The target was an ASCH domain-containing protein from Marinifilaceae, with the sequence: MSQIHFHSDFYEAIKNGNKIQTARVDEPAPQLGKGEAIFDDKPSIEIQITKVIHKRFEELTIEEIKKDGFDSKEELWSVLLGFYPDLKQTDHLMLIEFSTIKTD

The starting binder was a nanobody (VHH), with the sequence: QVQLQESGGGLVQPGGSLRLSCAASGFISDNSLLSWVRQAPGEGREWVSSIAVSNGNTYYADSVKGRFTIARDNVKNTLYLLMDSLKSDDTAVYYCARYDKDSYNILRSWGQGTQVTVSS

This is the structural model for those sequences.
Amino acid sequence: MSQIHFHSDFYEAIKNGNKIQTARVDEPAPQLGKGEAIFDDKPSIEIQITKVIHKRFEELTIEEIKKDGFDSKEELWSVLLGFYPDLKQTDHLMLIEFSTIKTD
Amino acid sequence: QVQLQESGGGLVQPGGSLRLSCAASGFISDNSLLSWVRQAPGEGREWVSSIAVSNGNTYYADSVKGRFTIARDNVKNTLYLLMDSLKSDDTAVYYCARYDKDSYNILRSWGQGTQVTVSS
């Protein structure tokens, strides 16, 4: 069962189903299916990992960028270069799509 | 907690200049990127410029290259945006933004915004 780590600031958005995608750089791909969103100081949230895509940055759509919480491709690129100065637009990012499993 | 407070907005004529400031009240580490983002009425947010704390590299949107300059004063913990040759299309609320990277995520924090109006 795959575990995906998130900062606790994303807890409510994931719990409510409002955050359904995360972009990662240089991380192992999770397995599709049942998994957990885990946080340092919040309970884990059961999720269904529905899609794992590797795309070149240059091929990202605005819809994919907004799903990851950025407002534009230029914004995301500036952030990625700021943290990964050697990154090229032809390099791949991993997009992980997931849905929150309803609980009561 | 880091708080971001923008200032320096106002009304200016086309071709004019303004300097925006963003005061940060907390610690800024080498794992931070500081940015300006703007939002015009009825539109989405548009990234303007960024500076990486670790190496001082600067980045600009094509729409502002050659007209805007981003700078940071490490002593005062203040981010600046020097805006020259302003056009009506630059009218927007300008936000200071901070991105912090932890082991797994990039977090974005916003300031309150400052209005820039370019009108004849």

The site comprised a largely helical stretch of the target from Gly69 to Tyr84 and a neighbouring patch around His7 and Phe10. Binder Leu33, Tyr99 and Ile106 covered target Val79, the latter two also reaching Phe83. Binder Arg108 formed salt bridges with target Asp71 and Glu75, while CDR3 residues Asn105 and Leu107 lay against the His7 patch. From the framework, Arg45 paired with target Asp71 and Trp47 rested on the helix.

All structures and binding effects described here were computed, and none was measured. Residues are numbered sequentially along each chain, without an antibody numbering scheme. Each variant was made by mutating the best binder so far, termed the incumbent, and was compared with it.

## Variant 1

Y59T+K101Y+Y104W ranked worse than the starting design. In that design, binder Tyr59 had contacted target Leu81, Lys101 had lain against target Phe83 and Tyr84, and Tyr104 had met target His5. The variant could not be placed reliably on the target, so the fate of these contacts was unknown.

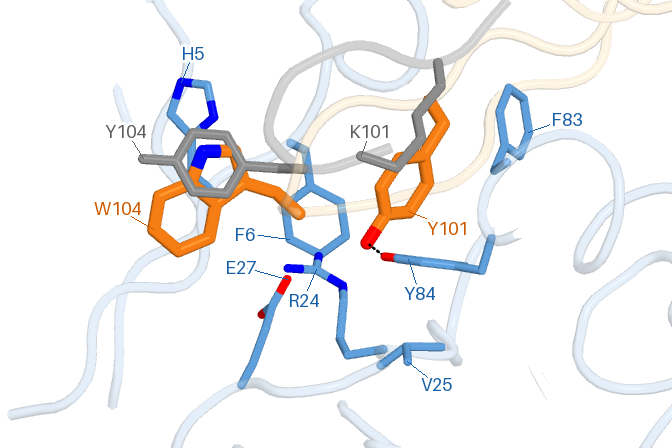
Y104W and K101Y near target His5, Phe83 and Tyr84, with old side chains in gray, new ones in orange and target residues in blue. These views use one predicted model apiece and draw its polar contacts as dashes; the text goes by what most predictions agree on, which may be fewer bonds.

## Variant 2

Predicted affinity fell with S32A+L33G+Y99T. Binder Ser32 had only grazed the target, but Leu33 had covered target Val79, and Tyr99 had sat among target Phe70, Val79 and Phe83 while hydrogen bonding to Glu75. Shrinking both larger side chains may have left this hydrophobic surface poorly covered, although no dependable binding geometry emerged to confirm it.

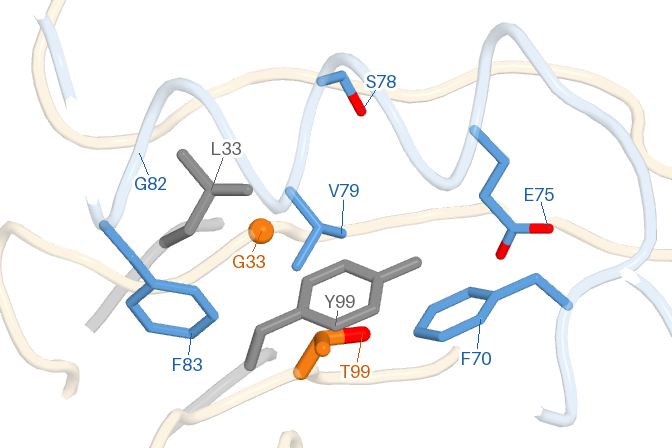
Y99T and L33G with target Phe70, Glu75, Val79 and Phe83.

## Variant 3

The single mutation S103N scored above the starting design and became the incumbent. Neither serine nor asparagine kept a stable contact from this CDR3 position, so any benefit was probably indirect. Elsewhere, binder Leu33 reached target Phe83, Tyr59 gained a hydrogen bond to the backbone of target Leu81, and the Tyr104 backbone gained one to target Arg24. Binder Asp62 also no longer lay near the similarly charged target Glu74.

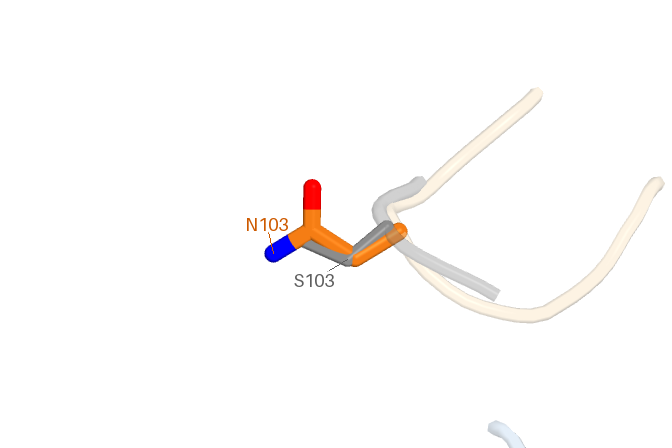
S103N, with no target residue near enough to be drawn.

## Variant 4

N31E+I106Y+R108E was predicted to be severely damaging. Binder Asn31 had been peripheral, whereas Ile106 had rested on target Val79 and Phe83, and Arg108 had bridged target Asp71 and Glu75. Glutamate would be expected to repel those acids, and tyrosine might crowd the space that isoleucine filled. Without a reliable model of the complex, both explanations remained inferences.

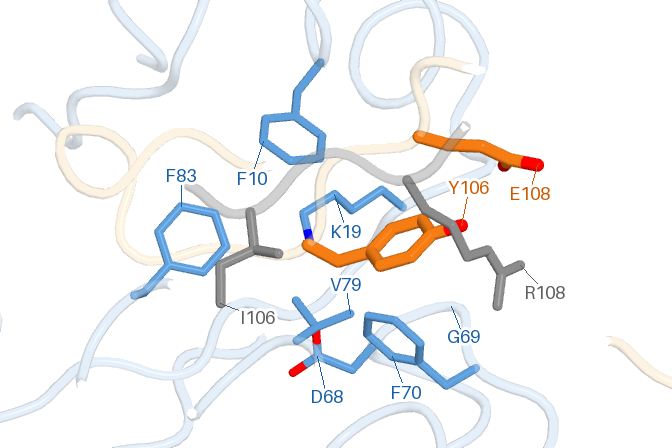
I106Y and R108E with target Asp68, Gly69, Phe70, Val79 and Phe83.

## Variant 5

A52V+Y99N+R108T scored far below the incumbent. Binder Ala52 had scarcely reached target Gly82, making the other mutations likelier causes. Asparagine lacks the ring with which Tyr99 covered the target helix, and threonine has neither the length nor the charge behind the Arg108 salt bridges. The variant's position on the target was uncertain.

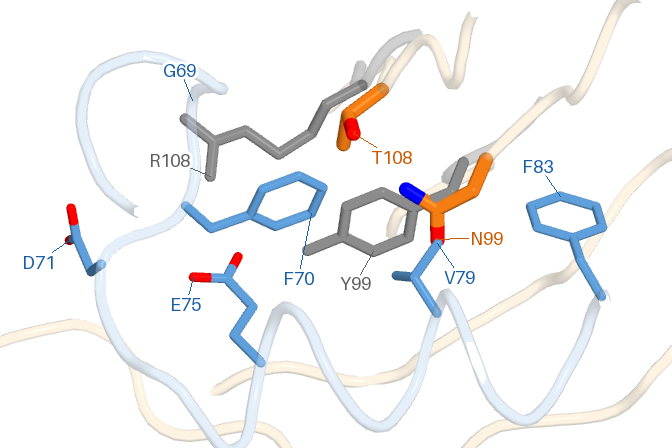
Y99N and R108T with target Phe70, Asp71, Glu75 and Val79.

## Variant 6

With Y59D+D102L+R108K, predicted affinity fell sharply. Binder Tyr59 had contacted target Leu81 and Gly82, and Asp102 had touched target His7. Lysine preserved the charge at 108, but may not have matched the way arginine engaged both target acids and the Gly69 backbone together. The other mutations could equally have been responsible, and the modelled complex was too uncertain to decide.

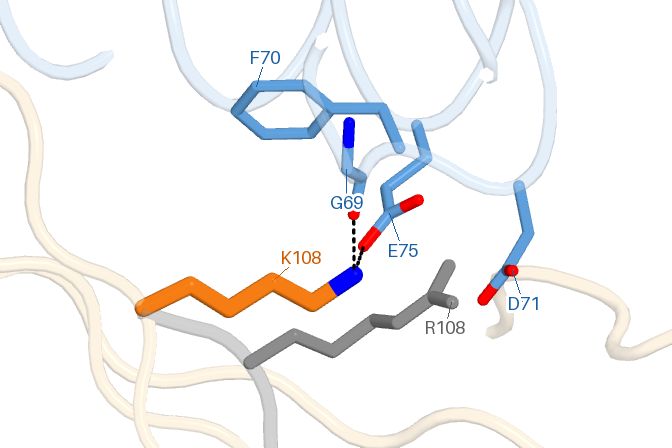
R108K with target Gly69, Phe70, Asp71 and Glu75.

## Variant 7

K101W+Y104I+I106E ranked worse than the incumbent and yielded no clear binding mode. Replacing binder Ile106 would have set a carboxylate against target Val79 and Phe83, which offer nothing to compensate for burying a charge. The contacts of binder Lys101 with target Phe83 and Tyr84, and of binder Tyr104 with target His5, may also have suffered.

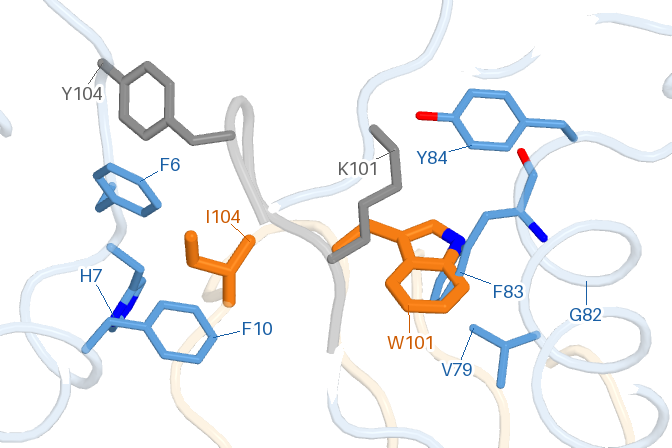
K101W and Y104I superimposed on the earlier design's pose, with target His7, Phe10, Phe83 and Tyr84.

## Variant 8

A large fall in predicted affinity followed Y59H+Y99R+N105G. Arginine at binder position 99 might have paired with target Glu75, but would be a poor substitute for a ring among hydrophobic residues. Glycine removed the Asn105 side chain from beside target Phe6, His7 and Phe10, and histidine altered the partner of target Leu81. The new contacts could not be established.

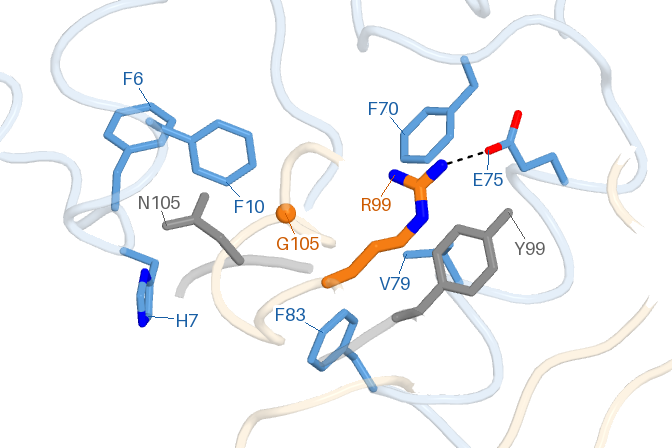
Y99R and N105G with target His7, Phe10, Phe70, Glu75 and Phe83.

## Variant 9

K101Q+D102K+Y104A scored below the incumbent. These CDR3 positions had faced the target at Phe83 and Tyr84, at His7, and at His5 and Arg24, respectively. The mutations redistributed the loop's charge and removed an aromatic ring, but no trustworthy structure showed which change mattered.

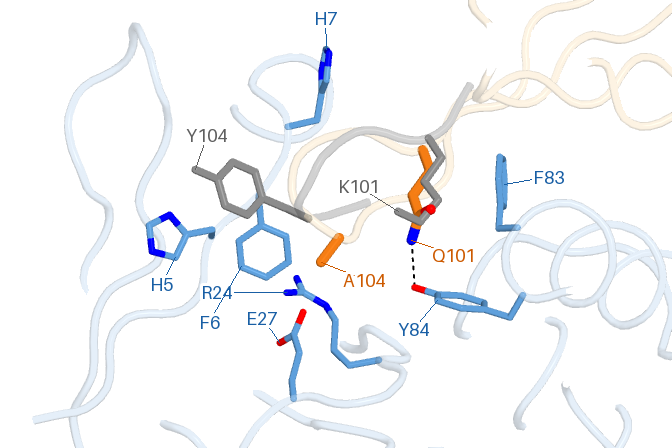
Y104A and K101Q with target His5, Arg24, Phe83 and Tyr84.

## Variant 10

The pair K101L+N105T was predicted to be damaging. In principle, leucine could have replaced binder Lys101 against target Phe83 and Tyr84, and threonine could have replaced Asn105 against target Phe6 and Phe10. The variant found no well-defined placement, however, and the earlier contacts did not explain the result.

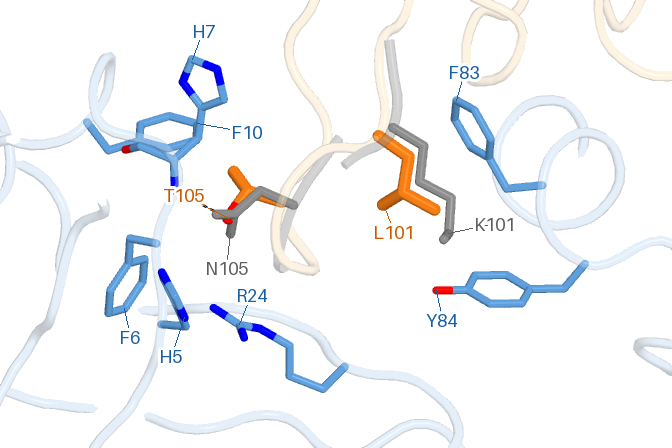
N105T and K101L with target Phe6, His7, Phe10, Phe83 and Tyr84.

## Variant 11

Y99K+K101L+R108W ranked far worse than the incumbent. Besides changing the residue next to target Tyr84, it replaced both Tyr99 and Arg108, the binder's polar partners for target Glu75. An aromatic ring and a positive charge were still present, but in exchanged positions, suggesting that their placement mattered. The geometry of the variant complex remained unresolved.

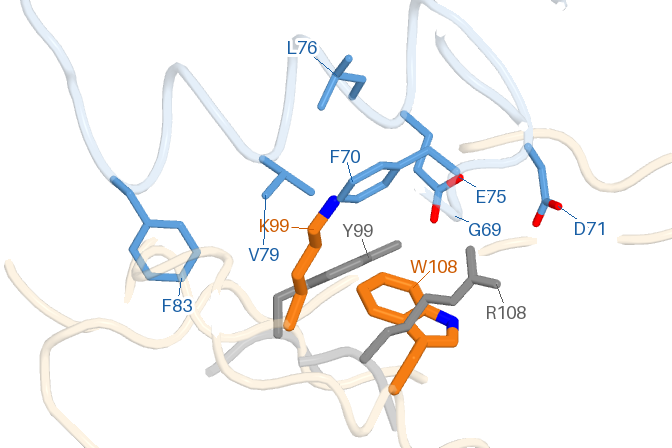
Y99K and R108W overlaid on the earlier design's pose, with target Phe70, Asp71, Glu75 and Val79.

## Variant 12

Predicted affinity fell for Y104M+L107Y. Binder Tyr104 had contacted target His5 and Arg24, whereas Met104 lay against target Tyr84. Binder Tyr107 kept the contacts of leucine with target Asp9 and Phe10 but not with His7, against which binder Asn105 also ceased to pack. The loop appeared to have shifted away from target His5 and His7, a possible cause of the loss.

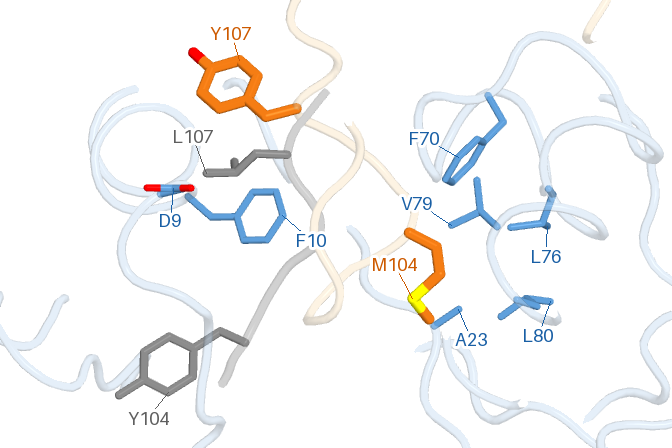
Y104M and L107Y, with the old binder superimposed on the new pose, near target Asp9, Phe10, Phe70 and Val79.

## Variant 13

K101Q alone scored below the incumbent. Binder Gln101 stayed against target Phe83 but exchanged packing on Tyr84 for a hydrogen bond to it. This suggested that the nonpolar stem of lysine suited the two rings better than a shorter, polar amide. Binder Ser50 gained a hydrogen bond to target Ser78, while binder Asp62 again approached target Glu74. Additional hydrogen bonds therefore did not guarantee a better prediction.

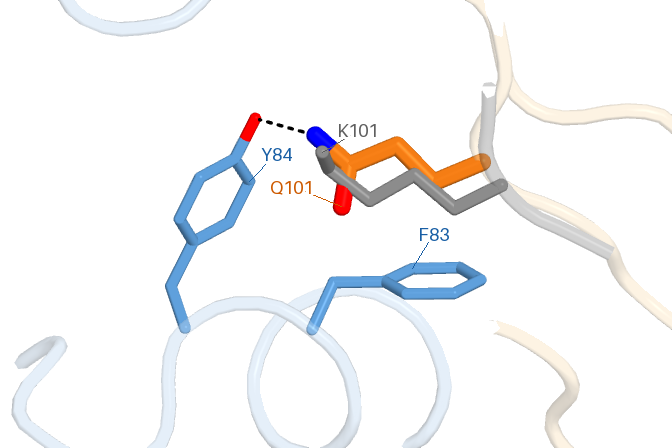
K101Q with target Phe83 and Tyr84.

## Variant 14

Y59K+I106Y+L107N was predicted to be strongly damaging, and its complex could not be modelled with confidence. Binder Tyr59 had met target Leu81, and Leu107 had covered target His7, Asp9 and Phe10. As in variant 4, tyrosine may have been too bulky to replace Ile106 against target Val79 and Phe83, although neither variant isolated that mutation.

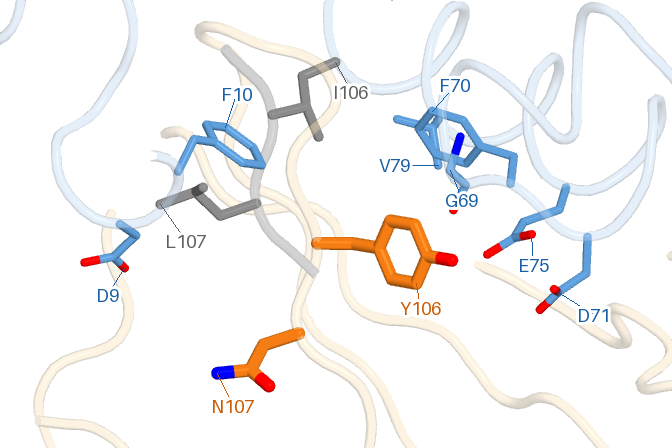
I106Y and L107N placed on the earlier design's pose, with target Asp9, Phe10, Phe70 and Val79.

## Variant 15

K101L+D102E+Y104G ranked better than the incumbent, and all three mutations were carried forward with S103N. Binder Leu101 retained contact with target Phe83 and Tyr84, offering a nonpolar surface without a charge. The longer Glu102 added a hydrogen bond to target His7.

Gly104 made little contact, but binder Asn103 now lay against target His5 and binder Asn105 hydrogen bonded to target Arg24, both former partners of Tyr104. Glycine may thus have let the loop settle differently. The gain, which could not be assigned to one mutation, came although binder Leu33 lost target Phe83 and binder Asp62 neared target Glu74.

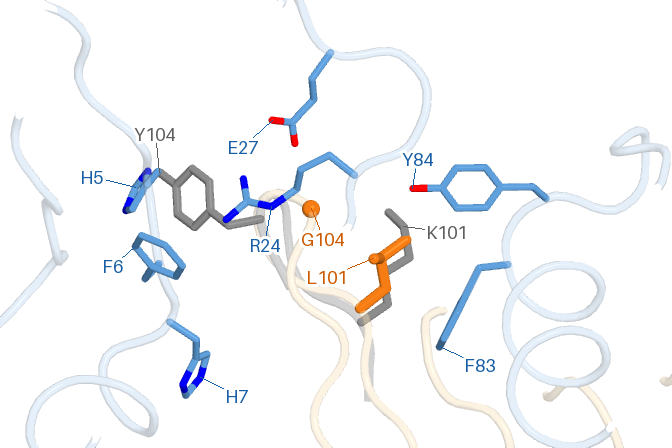
Y104G and K101L with target His5, Arg24, Glu27, Phe83 and Tyr84.

## Variant 16

With D100V+N105T, predicted affinity rose sharply, giving a new incumbent. Binder Val100, like the aspartate before it, only brushed target Phe83. Thr105 stayed against target Phe6 and Phe10 and hydrogen bonded to the His7 backbone, whereas Asn105 had bonded to target Arg24 and the His5 backbone. Binder Asn103 gained packing and a backbone hydrogen bond at target Phe6, and binder Leu33 regained target Phe83. Binder Asp62 left the vicinity of target Glu74, although Glu102 lost its hydrogen bond to target His7 and Arg45 its packing on target Asp71.

N105T had also appeared in variant 10, which ranked worse. The improvement might therefore have come from removing a charge near target Phe83, from threonine fitting the remodelled loop, or from both.

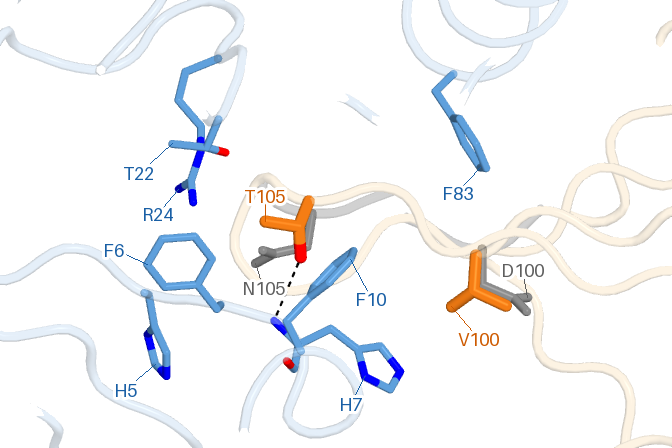
N105T and D100V with target Phe6, His7, Phe10, Arg24 and Phe83.

## Variant 17

S54A+Y59R+L107S was predicted to be advantageous and replaced the incumbent. Binder Ser107 preserved the contacts of leucine with target His7, Asp9 and Phe10 and added a hydrogen bond to Asp9, plausibly a better match for this partly polar patch. Binder Arg59 remained on target Leu81, lost Gly82 and hydrogen bonded to the Ser78 backbone. Position 54 made no lasting contact before or after. Binder Val100 also reached target His7, while binder Glu46 came close to the like charge of target Glu74. The individual contributions were not separable.

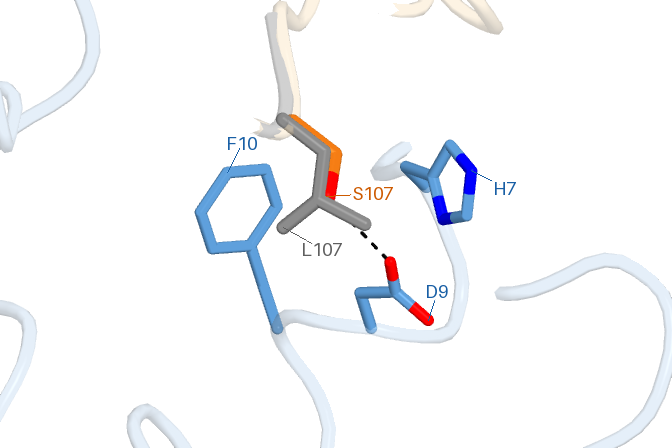
L107S with target His7, Asp9 and Phe10.

## Variant 18

R59N was predicted to be tolerated, ranking about level with the incumbent, and was not carried forward. Binder Asn59 lost the hydrogen bond to target Ser78 and only skimmed Leu81, while binder Glu46 no longer approached target Glu74. Either these changes offset each other or the arginine contacts had contributed little.

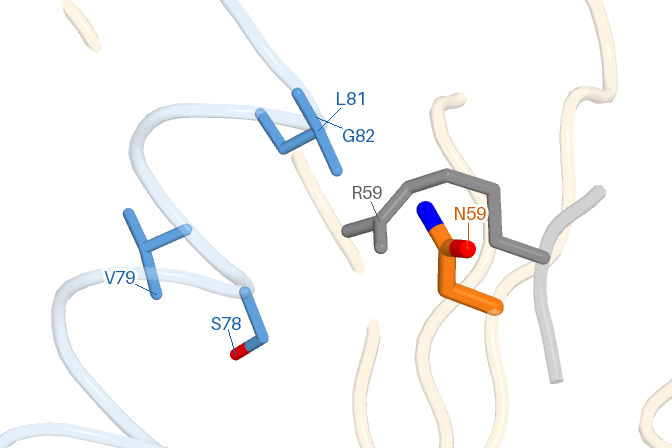
R59N with target Ser78, Val79, Leu81 and Gly82.

## The resulting design and its interface

Variant 17 was the best design overall, with the sequence: QVQLQESGGGLVQPGGSLRLSCAASGFISDNSLLSWVRQAPGEGREWVSSIAVANGNTRYADSVKGRFTIARDNVKNTLYLLMDSLKSDDTAVYYCARYVLENGTISRSWGQGTQVTVSS

It carried S54A+Y59R+D100V+K101L+D102E+S103N+Y104G+N105T+L107S, ranked far better than the starting nanobody and had a confidently predicted interface.

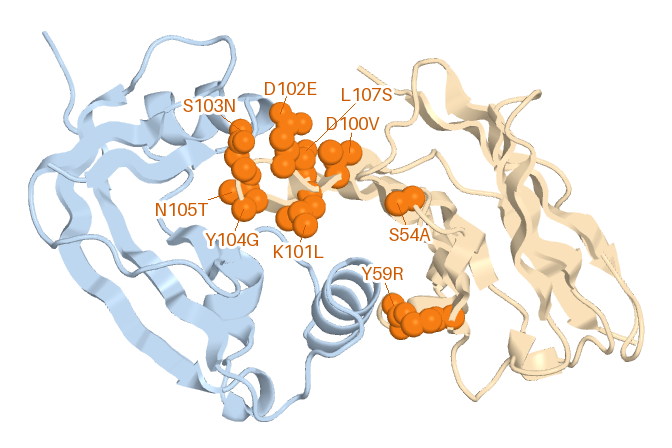
The final complex, with the target in pale blue, the binder in pale orange and side chains that differ from the start as orange spheres.

The predictions favored keeping the binder's original core: aromatic Tyr99 and aliphatic Ile106 on target Phe70, Val79 and Phe83, supported by Leu33 and Trp47 along the helix, with cationic Arg108 facing target Asp71 and Glu75 and Arg45 also pairing with Asp71. Every variant that altered position 99, 106 or 108 ranked worse, although each carried several mutations.

Around this core, the predictions favored nonpolar Leu101 against target Phe83 and Tyr84, and compact polar residues along target His5 to Phe10. Binder Asn103, Thr105 and Ser107 all formed hydrogen bonds there in the final model, in a loop that also held Val100 and Gly104. Most of these choices were supported only in combination, while position 59 accepted arginine or asparagine about equally. The changes to avoid, on these predictions, were loss of the ring at 99, glutamine at 101, a charged or bulky residue at 106, and replacement of the arginine at 108.